The surface covered by the binder was a patchwork of strands, loops and helical turns, with aromatic side chains scattered among polar and charged ones. It belonged to an ASCH domain-containing protein from Nostoc linckia, the target of a 72-residue minibinder. All structures and binding outcomes here came from computation, and none from measurement.

Target sequence: MLSATNSLSNNSIKCLSLCQPNAWLIFHGSNIQSQNYSTNHKGLILIHAGKFANKRQLKQIQKTNPLTPAELPTQAIIGSAELVSCSWSDEARNGGEAYAYHWYFHQAFLWDKYIPFVAKDILFNIPFEMIKSYDINLL

Starting binder: PSLLEPLKKLVYGSKKMNEEKKEKVYKILEELIEKYKEASVDVFKIGKELVEEHPELSPEEIEKKVVEEIEE

Folding the sequences together gives this model.
């Protein structure tokens, strides 16, 4: 069982659900996300675009970069990244908000196609098999 | 740590609301932060702007505007 448990751990990938445009921005100019929760996870992580959006922020980025799509993906896993660190900050810094956990990402890769997915949680596990079924190269 | 302590300081530190209104506004924003977990920082930012720049809004109007920004 312990070996099977380790295999199940290795057979799944952490996935983080973000509202838009925050999910989009990881792939388009932001290496940091501000959240009200933390994780001990580091390494490969999938990015899920949730059902909610910050409309004011979306309009602002559409004005700043007119190539930004009019509609951003929602309720879908849209790409992958490397989660480097996660720590609380009382101060706004490096593009992160004050009074939030700052999640730092590297190696963000937006996929050519998305996996429709309705998340029940903010941070959850995705079976590797599901990703492979969409013919997506994670590495 | 969490956004709830800064939220208390924001709302109960306001000079633009009476104490009854502060309690209602705090409760509403606390509930919205919990409801919109993936957007909790965004809810806090929207709420902060409404409390600081639009003191005329009722607690119910604040709730409606936050919901509109996030869901609609």
């Amino acid at each position: 069982m312990l070996s099977a448990t380790n295999s199940l751990s290795n057979n799944s990938i952490k996935c983080l659900s973000l509202c838009q445009p925050n999910a989009w921005l990881i792939f388009h100019g932001s290496n940091i996300q501000s959240q009200n929760y933390s994780t001990n996870h580091k390494g490969l992580i999938l990015i899920h675009a949730g059902k909610f959006a910050n409309k004011r922020q979306l309009k602002q980025i559409q004005k700043t970069n007119p190539l930004t799509p009019a509609e951003l993906p929602t309720q879908a896993i849209i790409g992958s990244a490397e989660l480097v660190s996660c720590s609380w900050s009382d101060e706004a810094r490096n593009g992160g908000e004050a009074y939030a956990y700052h999640w730092y990402f590297h190696q963000a890769f937006l996929w050519d196609k998305y996996i429709p997915f309705v998340a029940k949680d903010i941070l959850f596990n995705i079976p590797f098999e599901m990703i492979k079924s969409y013919d997506i190269n994670l590495l | 740590p969490s956004l709830l302590e800064p939220l208390k300081k924001l709302v109960y530190g306001s000079k633009k609301m009476n104490e009854e209104k502060k309690e209602k506004v705090y409760k509403i924003l606390e509930e919205l932060i919990e409801k919109y977990k993936e957007a909790s920082v965004d809810v806090f930012k929207i709420g902060k702007e409404l409390v600081e720049e639009h003191p005329e809004l009722s607690p119910e109007e604040i709730e409606k505007k936050v919901v509109e920004e996030i869901e609609e």

The binder's N-terminus lay against target N36, W88, Y99 and Y101. Its middle loop and third helix met target C19, F52, E97 and I122, and its C-terminus ran along target F52 to R56. Each mutant was compared with the working design, the best so far, initially this starting binder.

The loop mutation Y36H was modeled, and it appeared to impair binding severely. Histidine still touched target F52, as tyrosine had, but binder E38 lost that ring and binder D42 lost its hydrogen bond to target N22. A smaller, more polar ring may have supported this region less well.

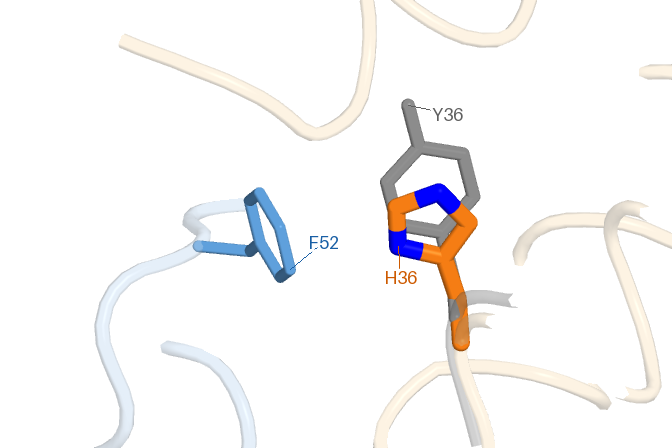
Y36H beside target F52, with the old side chain gray, the new one orange and the target blue. These views use one predicted model apiece and draw its polar contacts as dashes; some don't hold up in repeat predictions, and the text doesn't count them.

With L3N+I33F+E68D+I70E, the binder's predicted engagement was greatly impaired. No reliable pose emerged. In the first helix, L3 had packed against target N36 and Y99, and in the last, I70 had rested on target F52. Polar replacements plausibly suited neither site, though no mutation could be blamed individually.

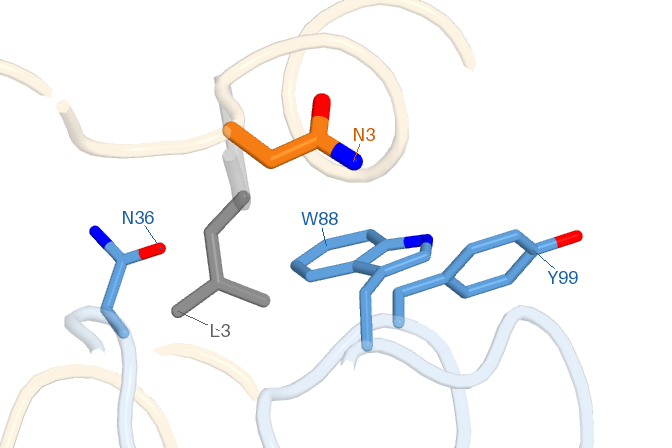
L3N overlaid on the earlier pose, with target N36, W88 and Y99.

Per the model, A39M probably left affinity about the same, and it was not kept. The loop alanine had touched only target C19, whereas methionine also reached F52, A53 and N54. Binder F44 gained target Y99, but binder E38 lost target L18 and F52, and binder D42 lost target N22. Gains and losses seemingly canceled.

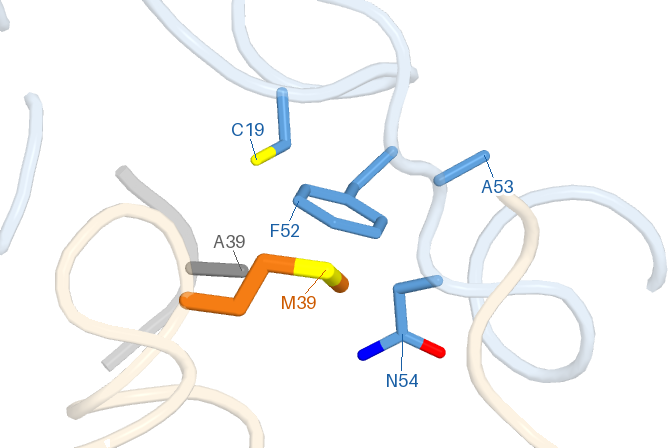
A39M with target C19, F52, A53 and N54.

When L3V+E68F+E69M+I70H was modeled, binding appeared to suffer badly. The complex could not be placed with confidence. Binder E69, in the last helix, had formed a salt bridge with target R56, which methionine cannot do, and the hydrophobic side chains at binder positions 3 and 70 had changed too.

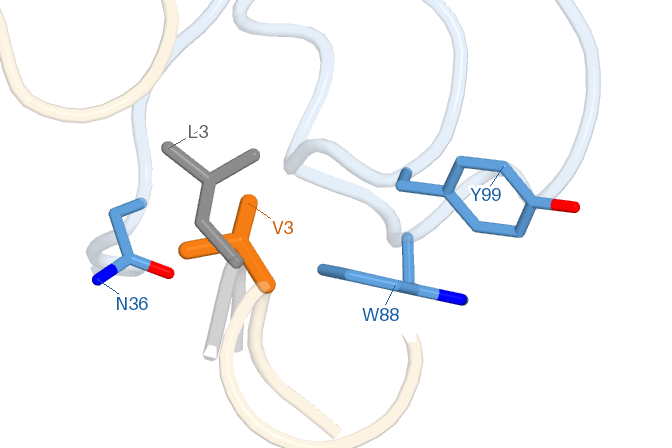
L3V with target N36, W88 and Y99.

Once the binder took on S2D+M17L+K37G+E49Q, its engagement was likely much weaker. The pose was again uncertain. Binder S2 and M17 had made little or no contact, but K37 had leaned on target I122 and E49 had paired with target R56. Removing the loop side chain or the charge could have mattered.

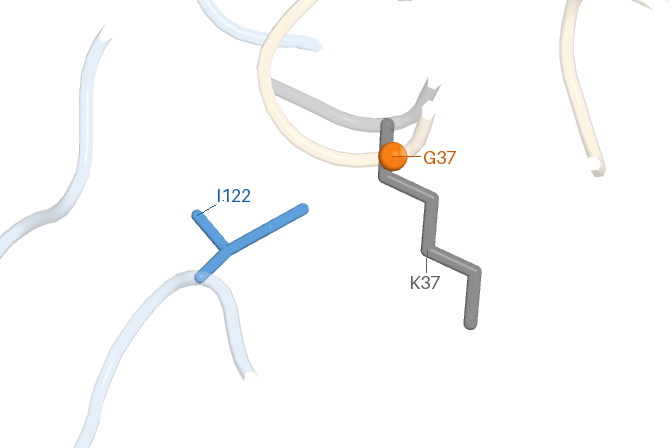
K37G with target I122.

According to the model, L3H lowered affinity sharply. Histidine still packed on target N36, but lost leucine's contact with Y99 and the backbone hydrogen bond to N36. Binder P1 came away from target W88 and Y101, and a new bond from binder S40 to target N36 apparently did not compensate. Leucine seemed to seat the whole N-terminus.

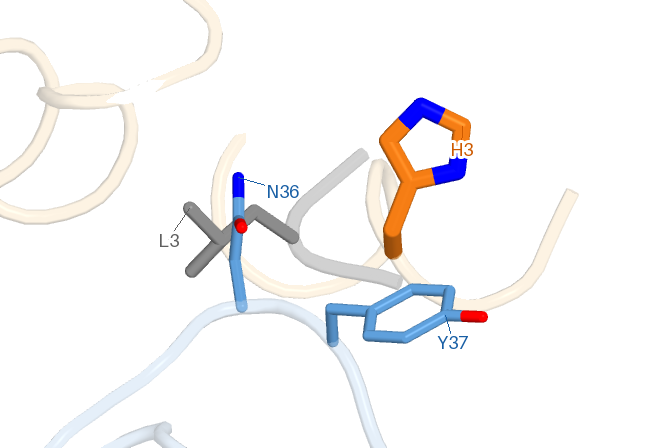
L3H with target N36 and Y37, the old binder overlaid on the new pose.

Modeling E38V suggested that it impaired binding. Valine at this loop position retained target L18 and C19 and picked up I122, but no longer touched F52. Glutamate's longer reach or its polar tip may have been what counted.

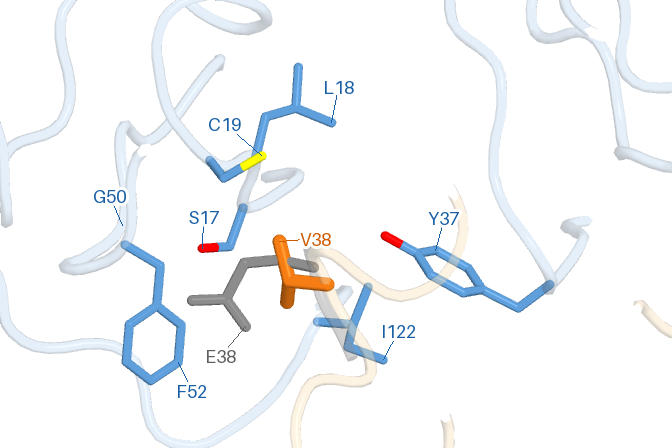
E38V with target L18, C19, F52, I122 and their neighbors.

Given I33M+S40D+E49I+I70V, the binder was expected to engage far more poorly. No dependable pose was found. Binder I33 and S40 had only grazed target N36. Isoleucine at 49 could not form the salt bridge to target R56, and valine at 70 offered target F52 less surface, but these effects were not separable.

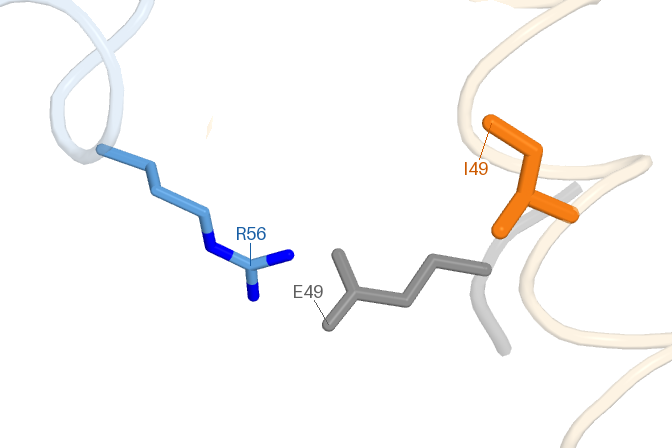
E49I overlaid on the earlier pose, with target R56.

Per the model, Y36W+S40A+E49D+E71K probably boosted affinity, and this mutant became the working design. Tryptophan packed on target F52 with a broader ring than tyrosine's, and aspartate preserved the salt bridge to target R56. Binder A40 hardly touched target N36, while K71 only brushed the F52 ring that glutamate had packed against. Binder E38 gained a hydrogen bond to target S17, and binder E72 traded target K55 for K51, though contacts with target C19 and N22 were also lost. No single mutation could take the credit.

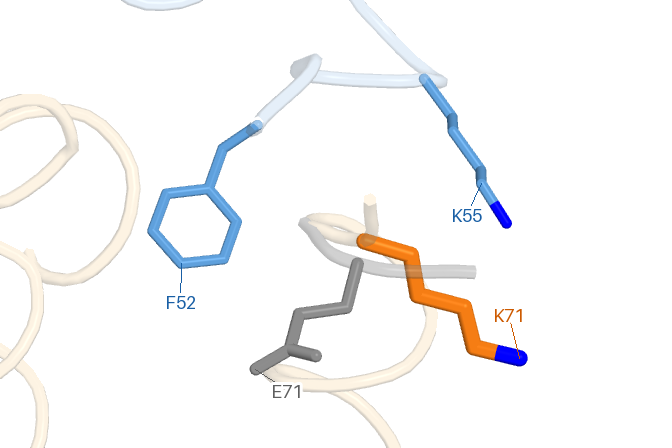
E71K with target F52 and K55.

The combination P6L+K37V+E69Y+K71E appeared, when modeled, to weaken binding greatly. Binder L6 still met target Y99, V37 added target Y37, and E71 made a backbone hydrogen bond to target K55. However, tyrosine at 69 gave up the salt bridge to target R56. The N-terminal backbone bonds, from binder P1 to target Y101 and binder L3 to target N36, also disappeared.

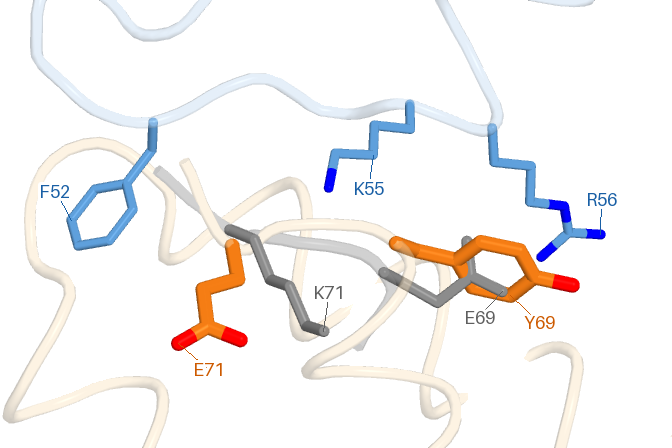
E69Y+K71E with target F52, K55 and R56.

If the binder carried E72R, its predicted engagement fell steeply. The terminal glutamate had packed against target K51, whereas arginine scarcely reached it and the pose shifted. Repulsion was a reasonable inference, since target K51, K55 and R56 made this edge positive.

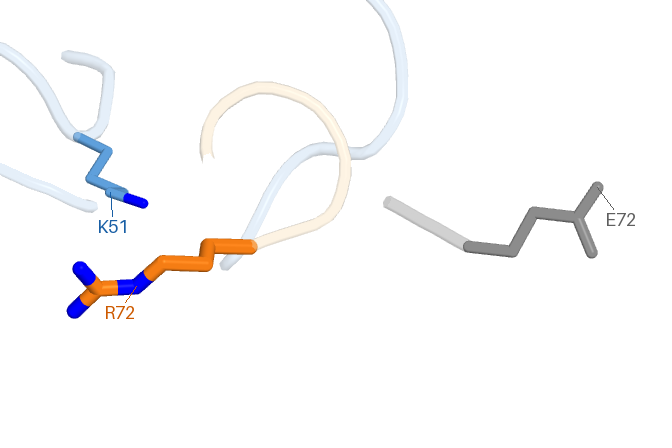
E72R with target K51, the old binder overlaid on the new pose.

The model indicated that P6I+K45M+E69D+E72D cut affinity heavily. Methionine in the third helix touched target E97 but lacked lysine's salt bridge. The shorter aspartates kept their charge, yet D69 lost the salt bridge to target R56 and D72 lost target K51. Binder I6 stayed on target Y99, but the N-terminal backbone bonds were again missing.

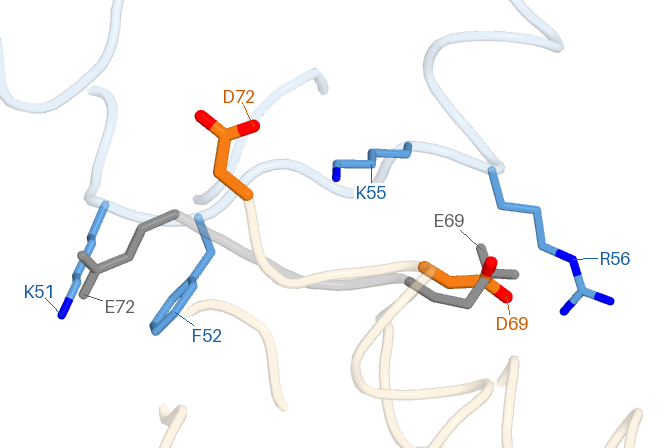
E69D+E72D with target K51, F52, K55 and R56.

P6W was modeled alone and appeared to impair binding severely. Tryptophan packed on target Y99 as proline had, but the same N-terminal bonds vanished, along with that from binder E38 to target S17. Changing this residue was thus enough to disturb the terminus, perhaps because proline's rigid ring shaped the start of the first helix.

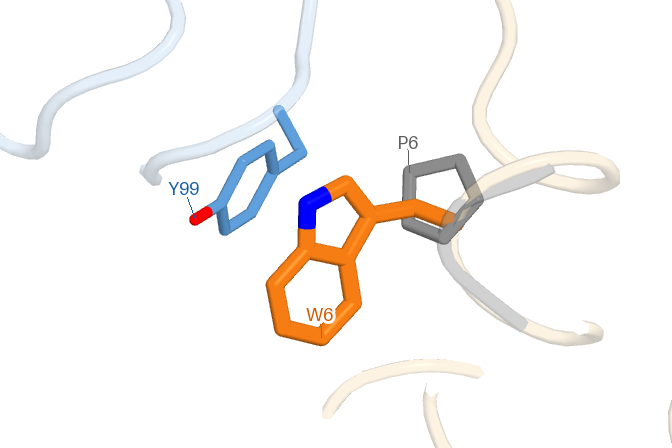
P6W with target Y99.

With S2I+P6V+E69S+E72S, engagement was likely to be much reduced. Binder I2 packed on target W88, which serine had only skimmed, but binder P1 left that ring. Valine at 6 touched target Y99, yet the N-terminal bonds failed once more. The new serines gave up the salt bridge to target R56 and the packing on target K51.

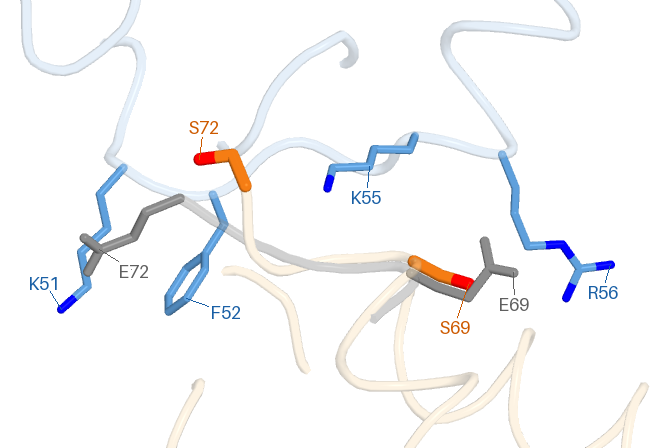
E69S+E72S with target K51, F52, K55 and R56.

Per the model, P6F+V41L+E69I+E72R probably caused a large drop in affinity. There was no trustworthy pose to inspect. The mutant replaced the proline, repeated the unfavorable terminal arginine and removed an acid facing target R56, so it said little about V41L itself.

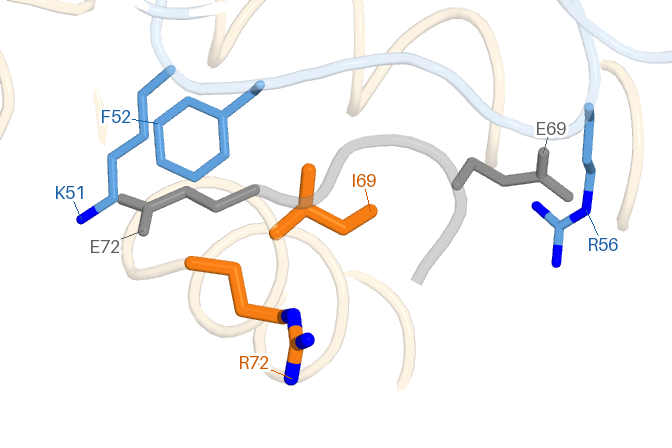
E72R+E69I with target K51, F52 and R56.

When V41A was modeled, binding appeared to be greatly impaired. In the third helix, valine had nestled among target S34, Q35 and E97, and with alanine no convincing pose remained. Its branched side chain probably filled a central space that a lone methyl group could not.

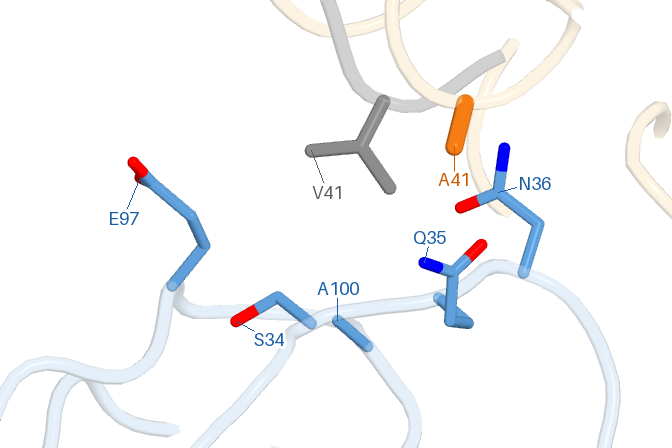
V41A with target S34, Q35, N36, E97 and A100.

If the binder took on I70T, its engagement was expected to weaken. Isoleucine had packed on target F52 and N54, while threonine made just a backbone hydrogen bond with A53. Binder E72 also lost target K51. A smaller, polar side chain seemed a poor partner for the phenyl ring.

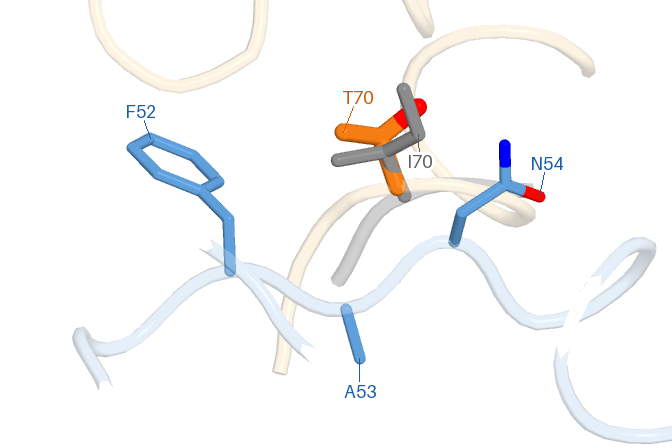
I70T with target F52, A53 and N54.

According to the model, K45Y probably raised affinity, and it was carried forward. Lysine had packed on target E97 and formed a salt bridge with it. Tyrosine retained the packing and instead hydrogen-bonded to the backbone of target A98. A rigid ring with a well-placed hydroxyl apparently outweighed the exposed charge pair.

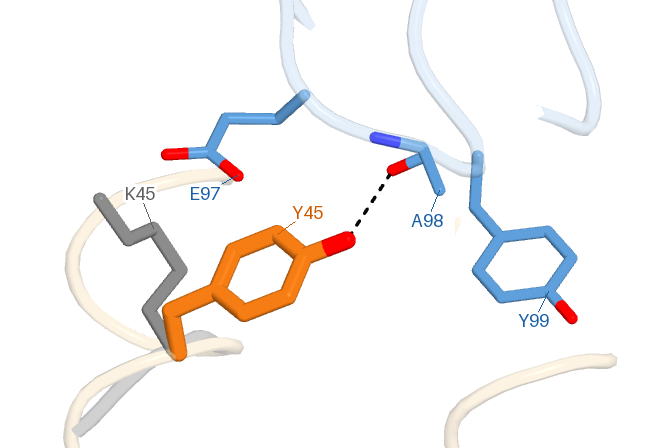
K45Y with target E97, A98 and Y99.

The best design overall was therefore Y36W+S40A+K45Y+E49D+E71K, with a confidently modeled interface and better predicted binding than the start.

Final binder: PSLLEPLKKLVYGSKKMNEEKKEKVYKILEELIEKWKEAAVDVFYIGKDLVEEHPELSPEEIEKKVVEEIKE

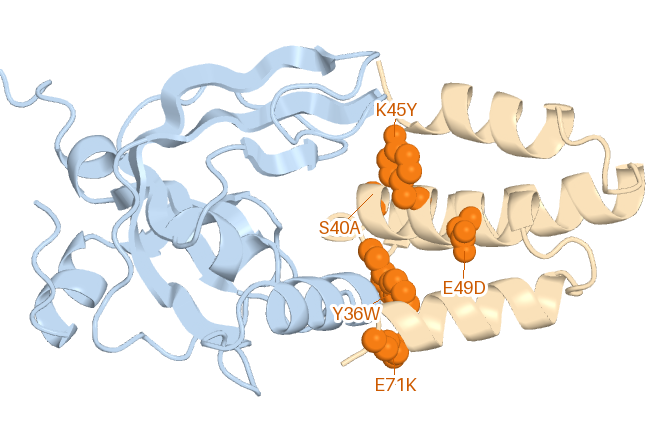
The final complex, with the target pale blue, the binder pale orange and the changed side chains as orange spheres.

For this target, the predictions favored leucine at binder position 3 and proline at 6 against target Y99, with the nearby backbone bonded to target N36 and Y101. In the center, they favored valine at 41 against target S34, Q35 and E97, and tyrosine at 45 reaching the A98 backbone. Around target F52, they preferred a large aromatic at binder 36, glutamate at 38 and isoleucine at 70.

Along the target's positive edge, the favored designs kept an acid at binder 49 for target R56, and glutamates at binder 69 and 72, although the evidence for 49 and 69 came only from combined mutations. The changes the predictions disfavored were replacing binder P6, shrinking V41, putting histidine at 3 or 36, making 70 polar, and placing arginine at the C-terminus.